The target is a Roadblock/LAMTOR2 domain-containing protein from Thermofilaceae.

Target sequence: MSLNLEALRRLIEPVTKVAGFEGFVVATSDGLPLVSSITDKDLEEKVAALTAVLSEVGNRASTELGKGEADWITVNAPDGSGIIYIKLGDIGYMAVLFSKDTRLGVLLYTLRDIKKKILESRITP

Starting binder sequence: SPRNRLRFAVGDPDAKSPDDGAPAVGEYDLRRRRVVRFRLRAADPALAERYHDPLRRAFEEFFRAAV

Here is the predicted structure of the unmutated complex.
Amino acid sequence: MSLNLEALRRLIEPVTKVAGFEGFVVATSDGLPLVSSITDKDLEEKVAALTAVLSEVGNRASTELGKGEADWITVNAPDGSGIIYIKLGDIGYMAVLFSKDTRLGVLLYTLRDIKKKILESRITP
Amino acid sequence: SPRNRLRFAVGDPDAKSPDDGAPAVGEYDLRRRRVVRFRLRAADPALAERYHDPLRRAFEEFFRAAV
């Protein structure tokens, strides 16, 4: 059983071109990084682990309120920078870090399109 | 103070209908290390009432570990 990580990386690549993009990590629900643009290993591991935990808490909130699975979580720092967490179906979750200079609407549109393509592409073997 | 708060939301950030609003939104106060301004949206208000405190604490535990 193997994921096509090269195809996954290609589908995600457009987000790296959005102004203010600072990094991404795709991780399993157990917090294992699968694909990453982050070169700092400590940051990558922390983001992957936090992605798993926050997604579990957010998913619990959504399902307990009758809203189904939580597909999106955003966290913004006071200066406007932040992290977006996105569920990628059964693959896991993607975290995207962004700066205060990010055009958030462009980032969100790009991420929504990437998620649609990933889910439609059947990246699982 | 807003300068000391992380803002978080669960749900589609571009939802355009009042009925599509984020199921959970709140702020984490970095100085106090507490979740504040925590609100839940549910079709059944009893669910929001029942789960408000348990969910606020779950997000609070997450942010305390993360920050």

All structures and binding outcomes described here are computational predictions, not experimental measurements.

## Step 1: R41→Q/A58→F

In the starting binder, which serves as the first reference, loop residue R41 grazes target L65 and K67, and A58 in helix 2 grazes target V57 and R60. Together the mutations are predicted to diminish binding sharply. F58 rests against V57, while binder D12 loses its salt bridge to target R112 and binder P13 leaves target W72 and L108. Those losses may explain the drop, but neither mutation is isolated.

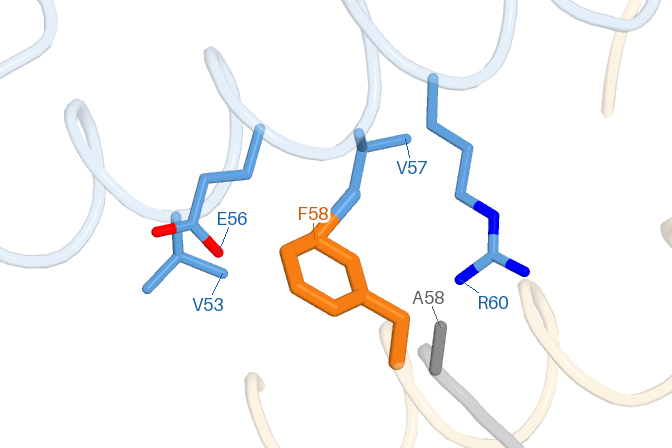
Binder A58→F near target V53, E56, V57 and R60, with the old side chain in gray, the new one in orange and target residues in blue. Throughout, dashed lines are the polar contacts of just the one model drawn; the text goes by what most predictions agree on, which may be fewer bonds.

## Step 2: R5→T/A42→F

Binder R5 in strand 1 lightly contacts target N76, A77 and P78, and loop residue A42 sits against target L65. The pair is predicted to destabilize the complex. F42 reaches target E64 as well as L65, but binder P23 trades target S62 and K67 for E69. The larger ring may disturb neighboring packing, although T5 could also contribute.

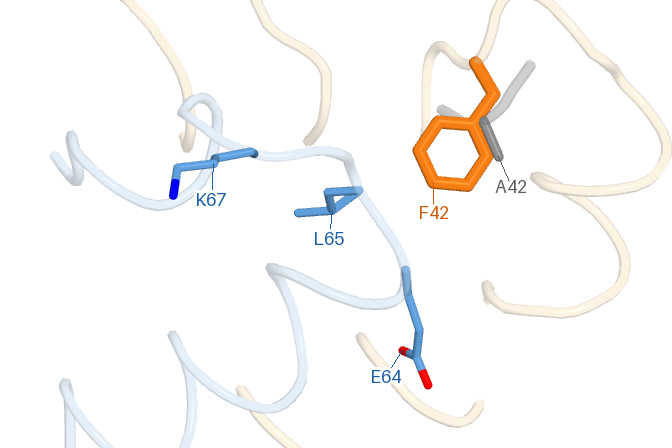
Binder A42→F beside target E64, L65 and K67.

## Step 3: V10→I

V10, in the binder's first strand, lies against target G58 and I73. Predicted binding is essentially unchanged. Isoleucine keeps the same partners, suggesting that the site accepts an extra methyl group without rewarding it.

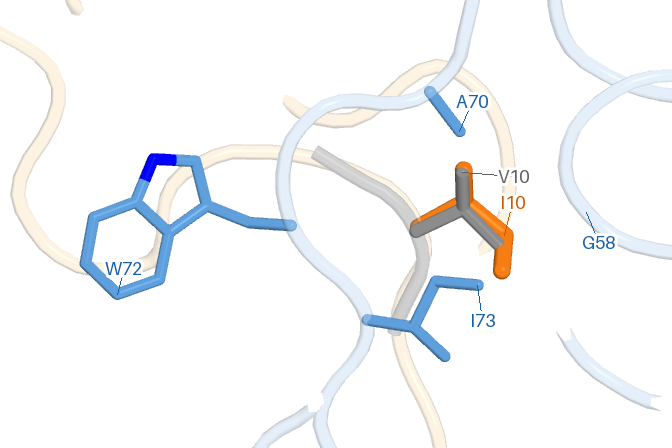
Binder V10→I with target G58, A70, W72 and I73.

## Step 4: R7→H/F59→Y

Binder R7 forms a backbone hydrogen bond with target N76, while F59 in helix 2 contacts target V57 and A61. The modelled complex is about as stable as the reference. H7 retains the bond, which needs no particular side chain. Y59 keeps V57 and exchanges A61 for target I73, perhaps an even trade.

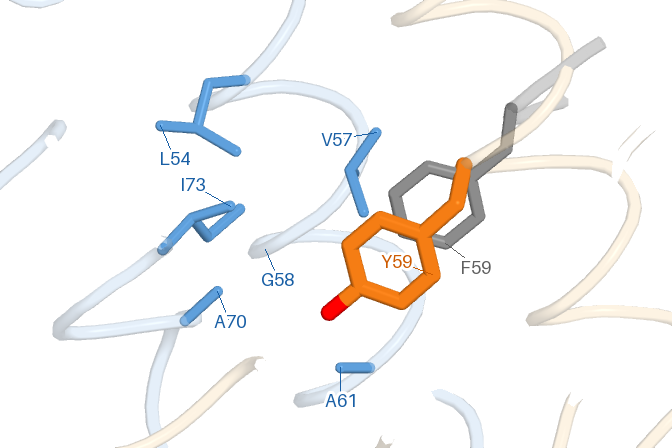
Binder F59→Y among target L54, V57, A61 and I73.

## Step 5: F8→L/D14→W

Binder F8 in strand 1 brushes target T74 and V75, and loop residue D14 forms a salt bridge with target R112. The mutations leave predicted binding about level. The pose shifts, with L8 against target I73 and W14 against target W72, L108, Y109 and R112. This new packing may offset the loss of the salt bridges from binder D14 and D12.

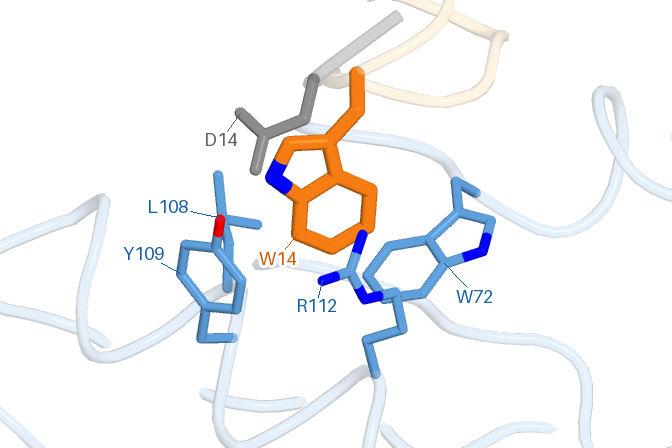
Binder D14→W with target W72, L108, Y109 and R112.

## Step 6: L30→R

L30 lies in a binder loop and has no persistent contact with the target. Arginine here is predicted to diminish binding. It makes no lasting contact either, and although binder P23 loses target S62, that also happens harmlessly in step 3. The contacts do not explain the result.

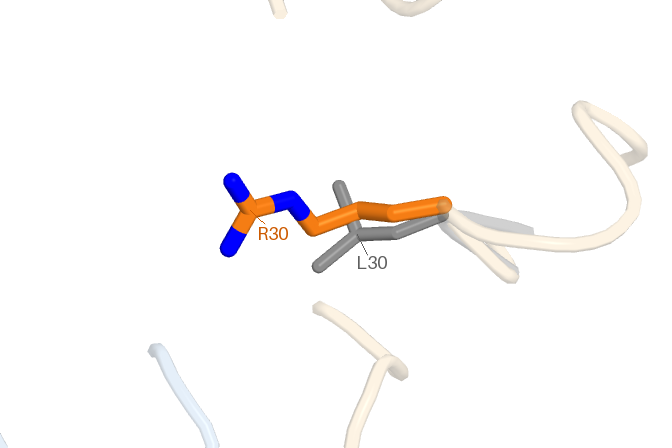
Binder L30→R, with no target residue close enough to draw.

## Step 7: P18→L

P18, in the binder's first helix, makes no steady contact with the target. The mutation is predicted to boost binding, and this variant becomes the reference. L18 also stays off the interface, and the only contact change is that binder V10 loses target I73. Replacing a rigid proline might favor the helix or help position the nearby binding loop, but the contacts offer no explanation.

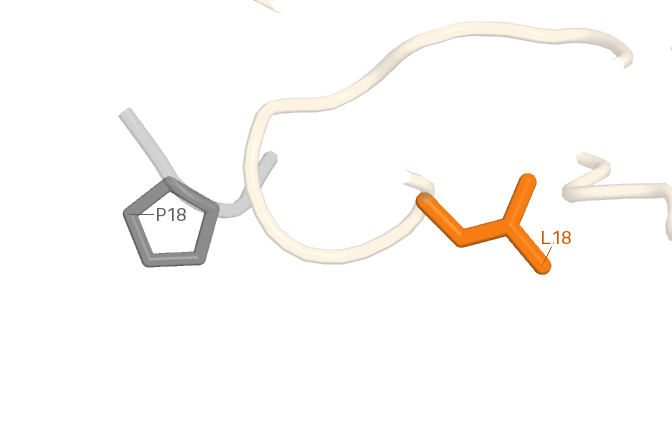
Binder P18→L, with the old binder laid onto the new pose and no target residue near enough to show.

## Step 8: D14→G

Binder D14 pairs with the positive charge of target R112. Against the new reference, glycine is predicted to destabilize the complex. G14 only skims R112, and binder F59 loses target A61. Unlike tryptophan in step 5, glycine supplies no packing in place of the salt bridge, and it may also loosen the loop.

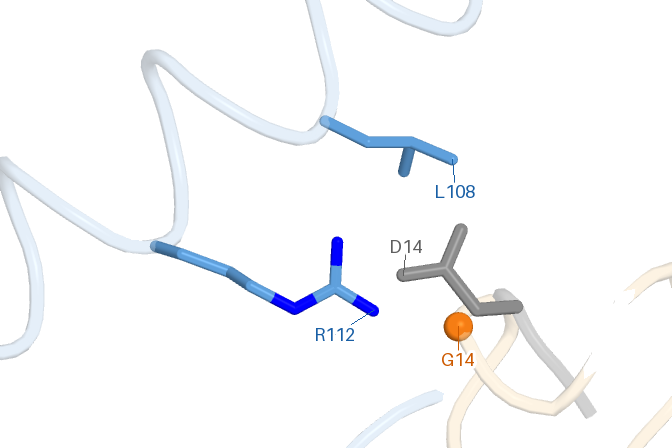
Binder D14→G near target L108 and R112.

## Step 9: V10→I/A58→D

Binder V10 now rests on target G58, while A58 is only marginally in touch with target V57 and R60. No appreciable change in binding is predicted. I10 adds target I73 and D58 forms a salt bridge with R60, but binder L55 and F59 lose target R60 and L54, respectively. The gains and losses may cancel.

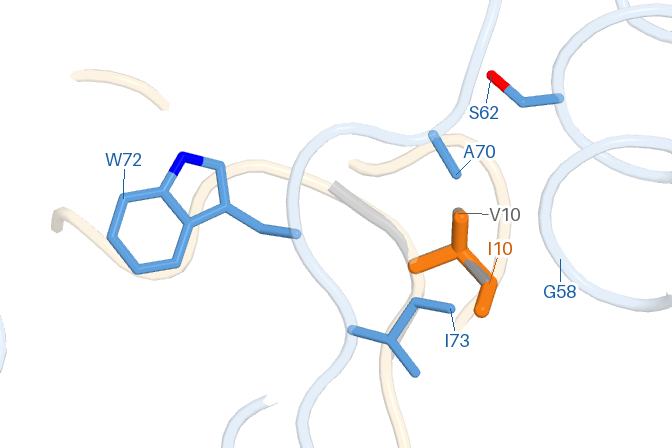
Binder V10→I amid target G58, S62, A70, W72 and I73.

## Step 10: L40→A/A58→E

Binder loop residue L40 leans on target L65, and A58 sits at the edge of contact with target V57 and R60. This combination is predicted to stabilize the complex, and both mutations join P18→L in the reference. E58 packs against R60 and forms a salt bridge with it, despite the nearby negative charge of target E64. A40 still touches L65, which gains binder P23 and L55 as partners and loses L47. Glutamate's longer reach may suit R60 better than aspartate's, or the smaller A40 may let its neighbors settle around L65; neither mutation is tested alone.

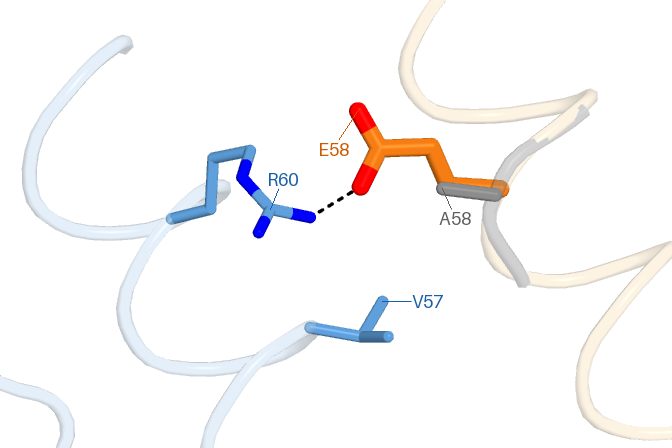
Binder A58→E next to target V57 and R60.

## Step 11: R32→L

R32 occupies a binder loop without sustained target contact. Computed binding holds steady after the mutation. L32 likewise stays clear of the target and no other contacts change, consistent with a position that matters little to the interface.

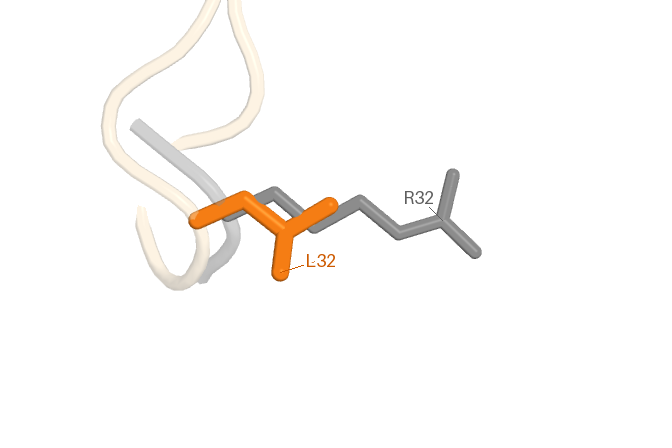
Binder R32→L, with no target residue within drawing range.

## Step 12: A66→L

Near the end of helix 2, binder A66 meets target L50. The prediction for leucine is diminished binding. L66 touches L50 without gaining another partner, while binder F59 loses target L54. The added bulk may nudge the helix out of its preferred position.

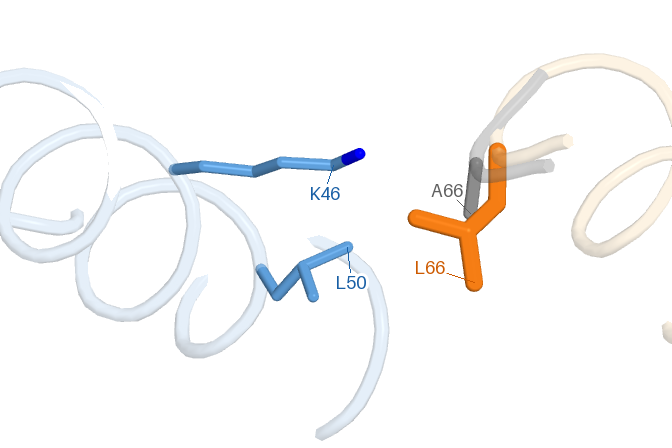
Binder A66→L beside target K46 and L50.

## Step 13: D12→W

Binder loop residue D12 forms a salt bridge with target R112. Replacing it is predicted to destabilize the complex. W12 lies against target W72, but the salt bridge is gone, and the aromatic contact apparently does not make up for it.

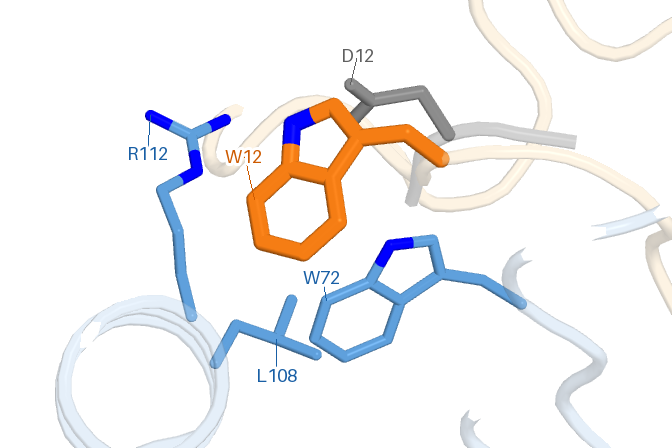
Binder D12→W near target W72, L108 and R112.

## Step 14: A48→I/E58→M

In the binder's second helix, A48 grazes target L65 and E58 holds the salt bridge to target R60. These mutations are predicted to diminish binding. I48 has no stable target contact, and M58 lies against target V57 and R60 without a charge to pair. Losing the salt bridge is a plausible cause, though β-branched isoleucine may also suit the helix less well than alanine.

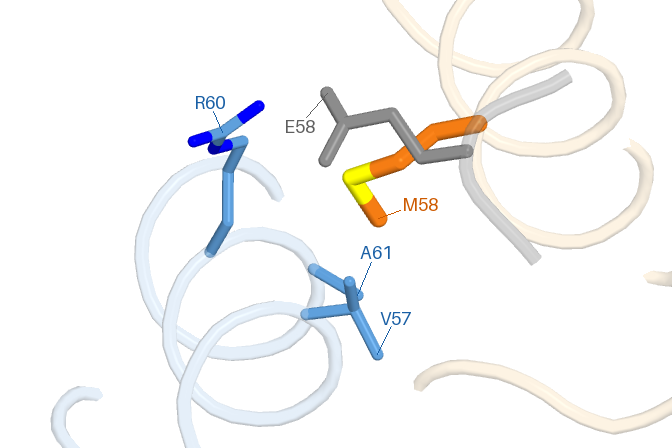
Binder E58→M with target V57, R60 and A61.

## Step 15: L47→Y/F59→W

Binder L47 in helix 2 skims target E64, L65 and G66, while F59 nestles against target L54, V57 and A61. A large destabilization of the complex is predicted. Y47 makes no lasting contact, and W59 gives up A61 for target A70 and I73. Binder V10 loses target G58, and binder P23 loses target L65 and K67. Since tyrosine is tolerated at position 59 in step 4, the bigger indole may crowd the interface, but Y47 could share responsibility.

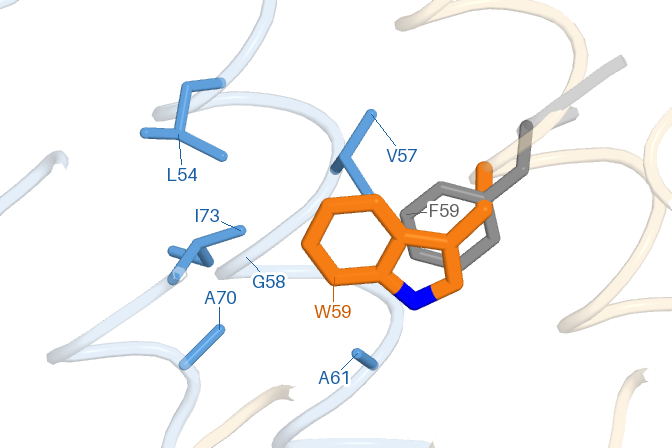
Binder F59→W among target L54, V57, A61, A70 and I73.

## Step 16: F63→I

Binder F63 extends from helix 2 to V75 on a target strand. This single mutation is predicted to diminish binding severely. I63 has no steady target contact, and binder P23 slips off target L65. Isoleucine is hydrophobic but probably too short to fill the space that the ring occupies.

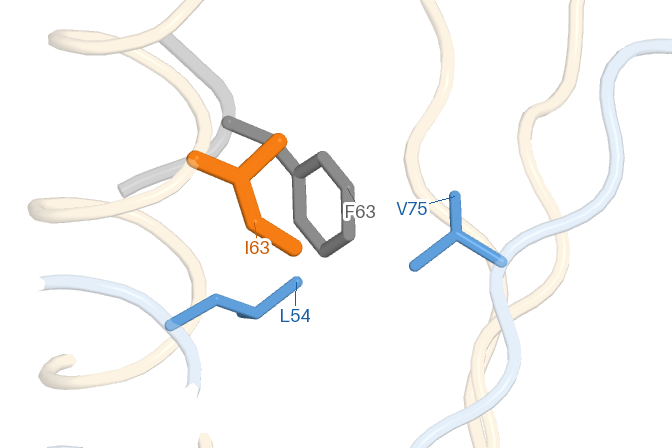
Binder F63→I near target L54 and V75.

## Step 17: A24→S

A24, in the binder's second strand, makes faint contact with target A61. Serine is predicted neither to boost nor to diminish binding appreciably. S24 brushes target L65 and K67, and binder A22 and R41 gain backbone hydrogen bonds to K67. Lost packing by binder P23 and F59 may balance these gains, and the reference is retained.

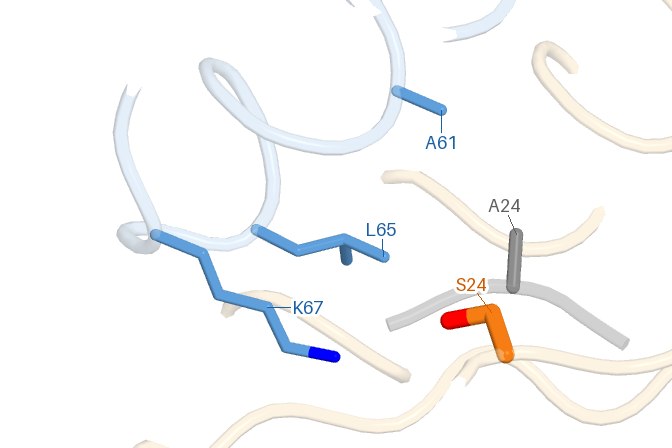
Binder A24→S beside target A61, L65 and K67.

## Final design and target preferences

The best design overall carries P18→L/L40→A/A58→E. It is predicted to bind better than the starting binder, and its interface is modelled with confidence.

Final binder sequence: SPRNRLRFAVGDPDAKSLDDGAPAVGEYDLRRRRVVRFRARAADPALAERYHDPLRREFEEFFRAAV

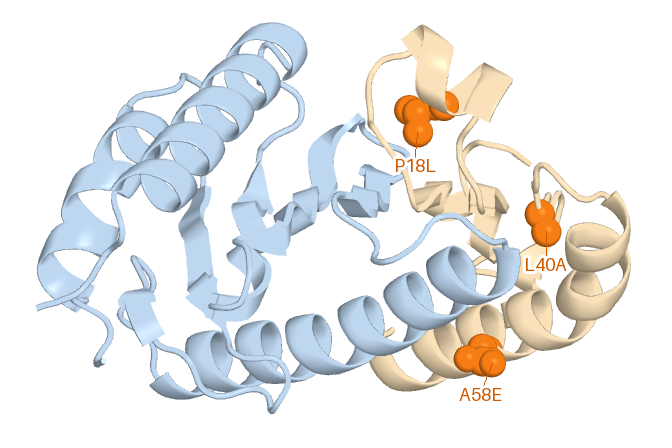
The final complex, with the target in pale blue, the binder in pale orange and side chains that differ from the start as orange spheres.

The predictions favor a binder that pairs its backbone at positions 7, 9 and 11 with target N76, T74 and W72, and lays a hydrophobic helix face against the target. On that face, binder L55, F59 and F62 cover the target helix from L50 to L65, while F63 reaches target V75. Phenylalanine is strongly preferred over isoleucine at binder position 63, position 59 accepts phenylalanine or tyrosine, and position 66 does better with alanine than leucine. Valine or isoleucine serves at position 10.

Around this core, the predictions favor aspartates at binder positions 12 and 14 facing target R112, although tryptophan at 14 is tolerated alongside F8→L. They also favor binder E58 facing target R60 in combination with A40 beside target L65, and leucine over proline at binder position 18, away from the interface. They disfavor tryptophan at 12, glycine at 14 and arginine at 30. On the less certain evidence of paired mutations, they also argue against phenylalanine at 42, large nonpolar residues at 58 and tryptophan at 59.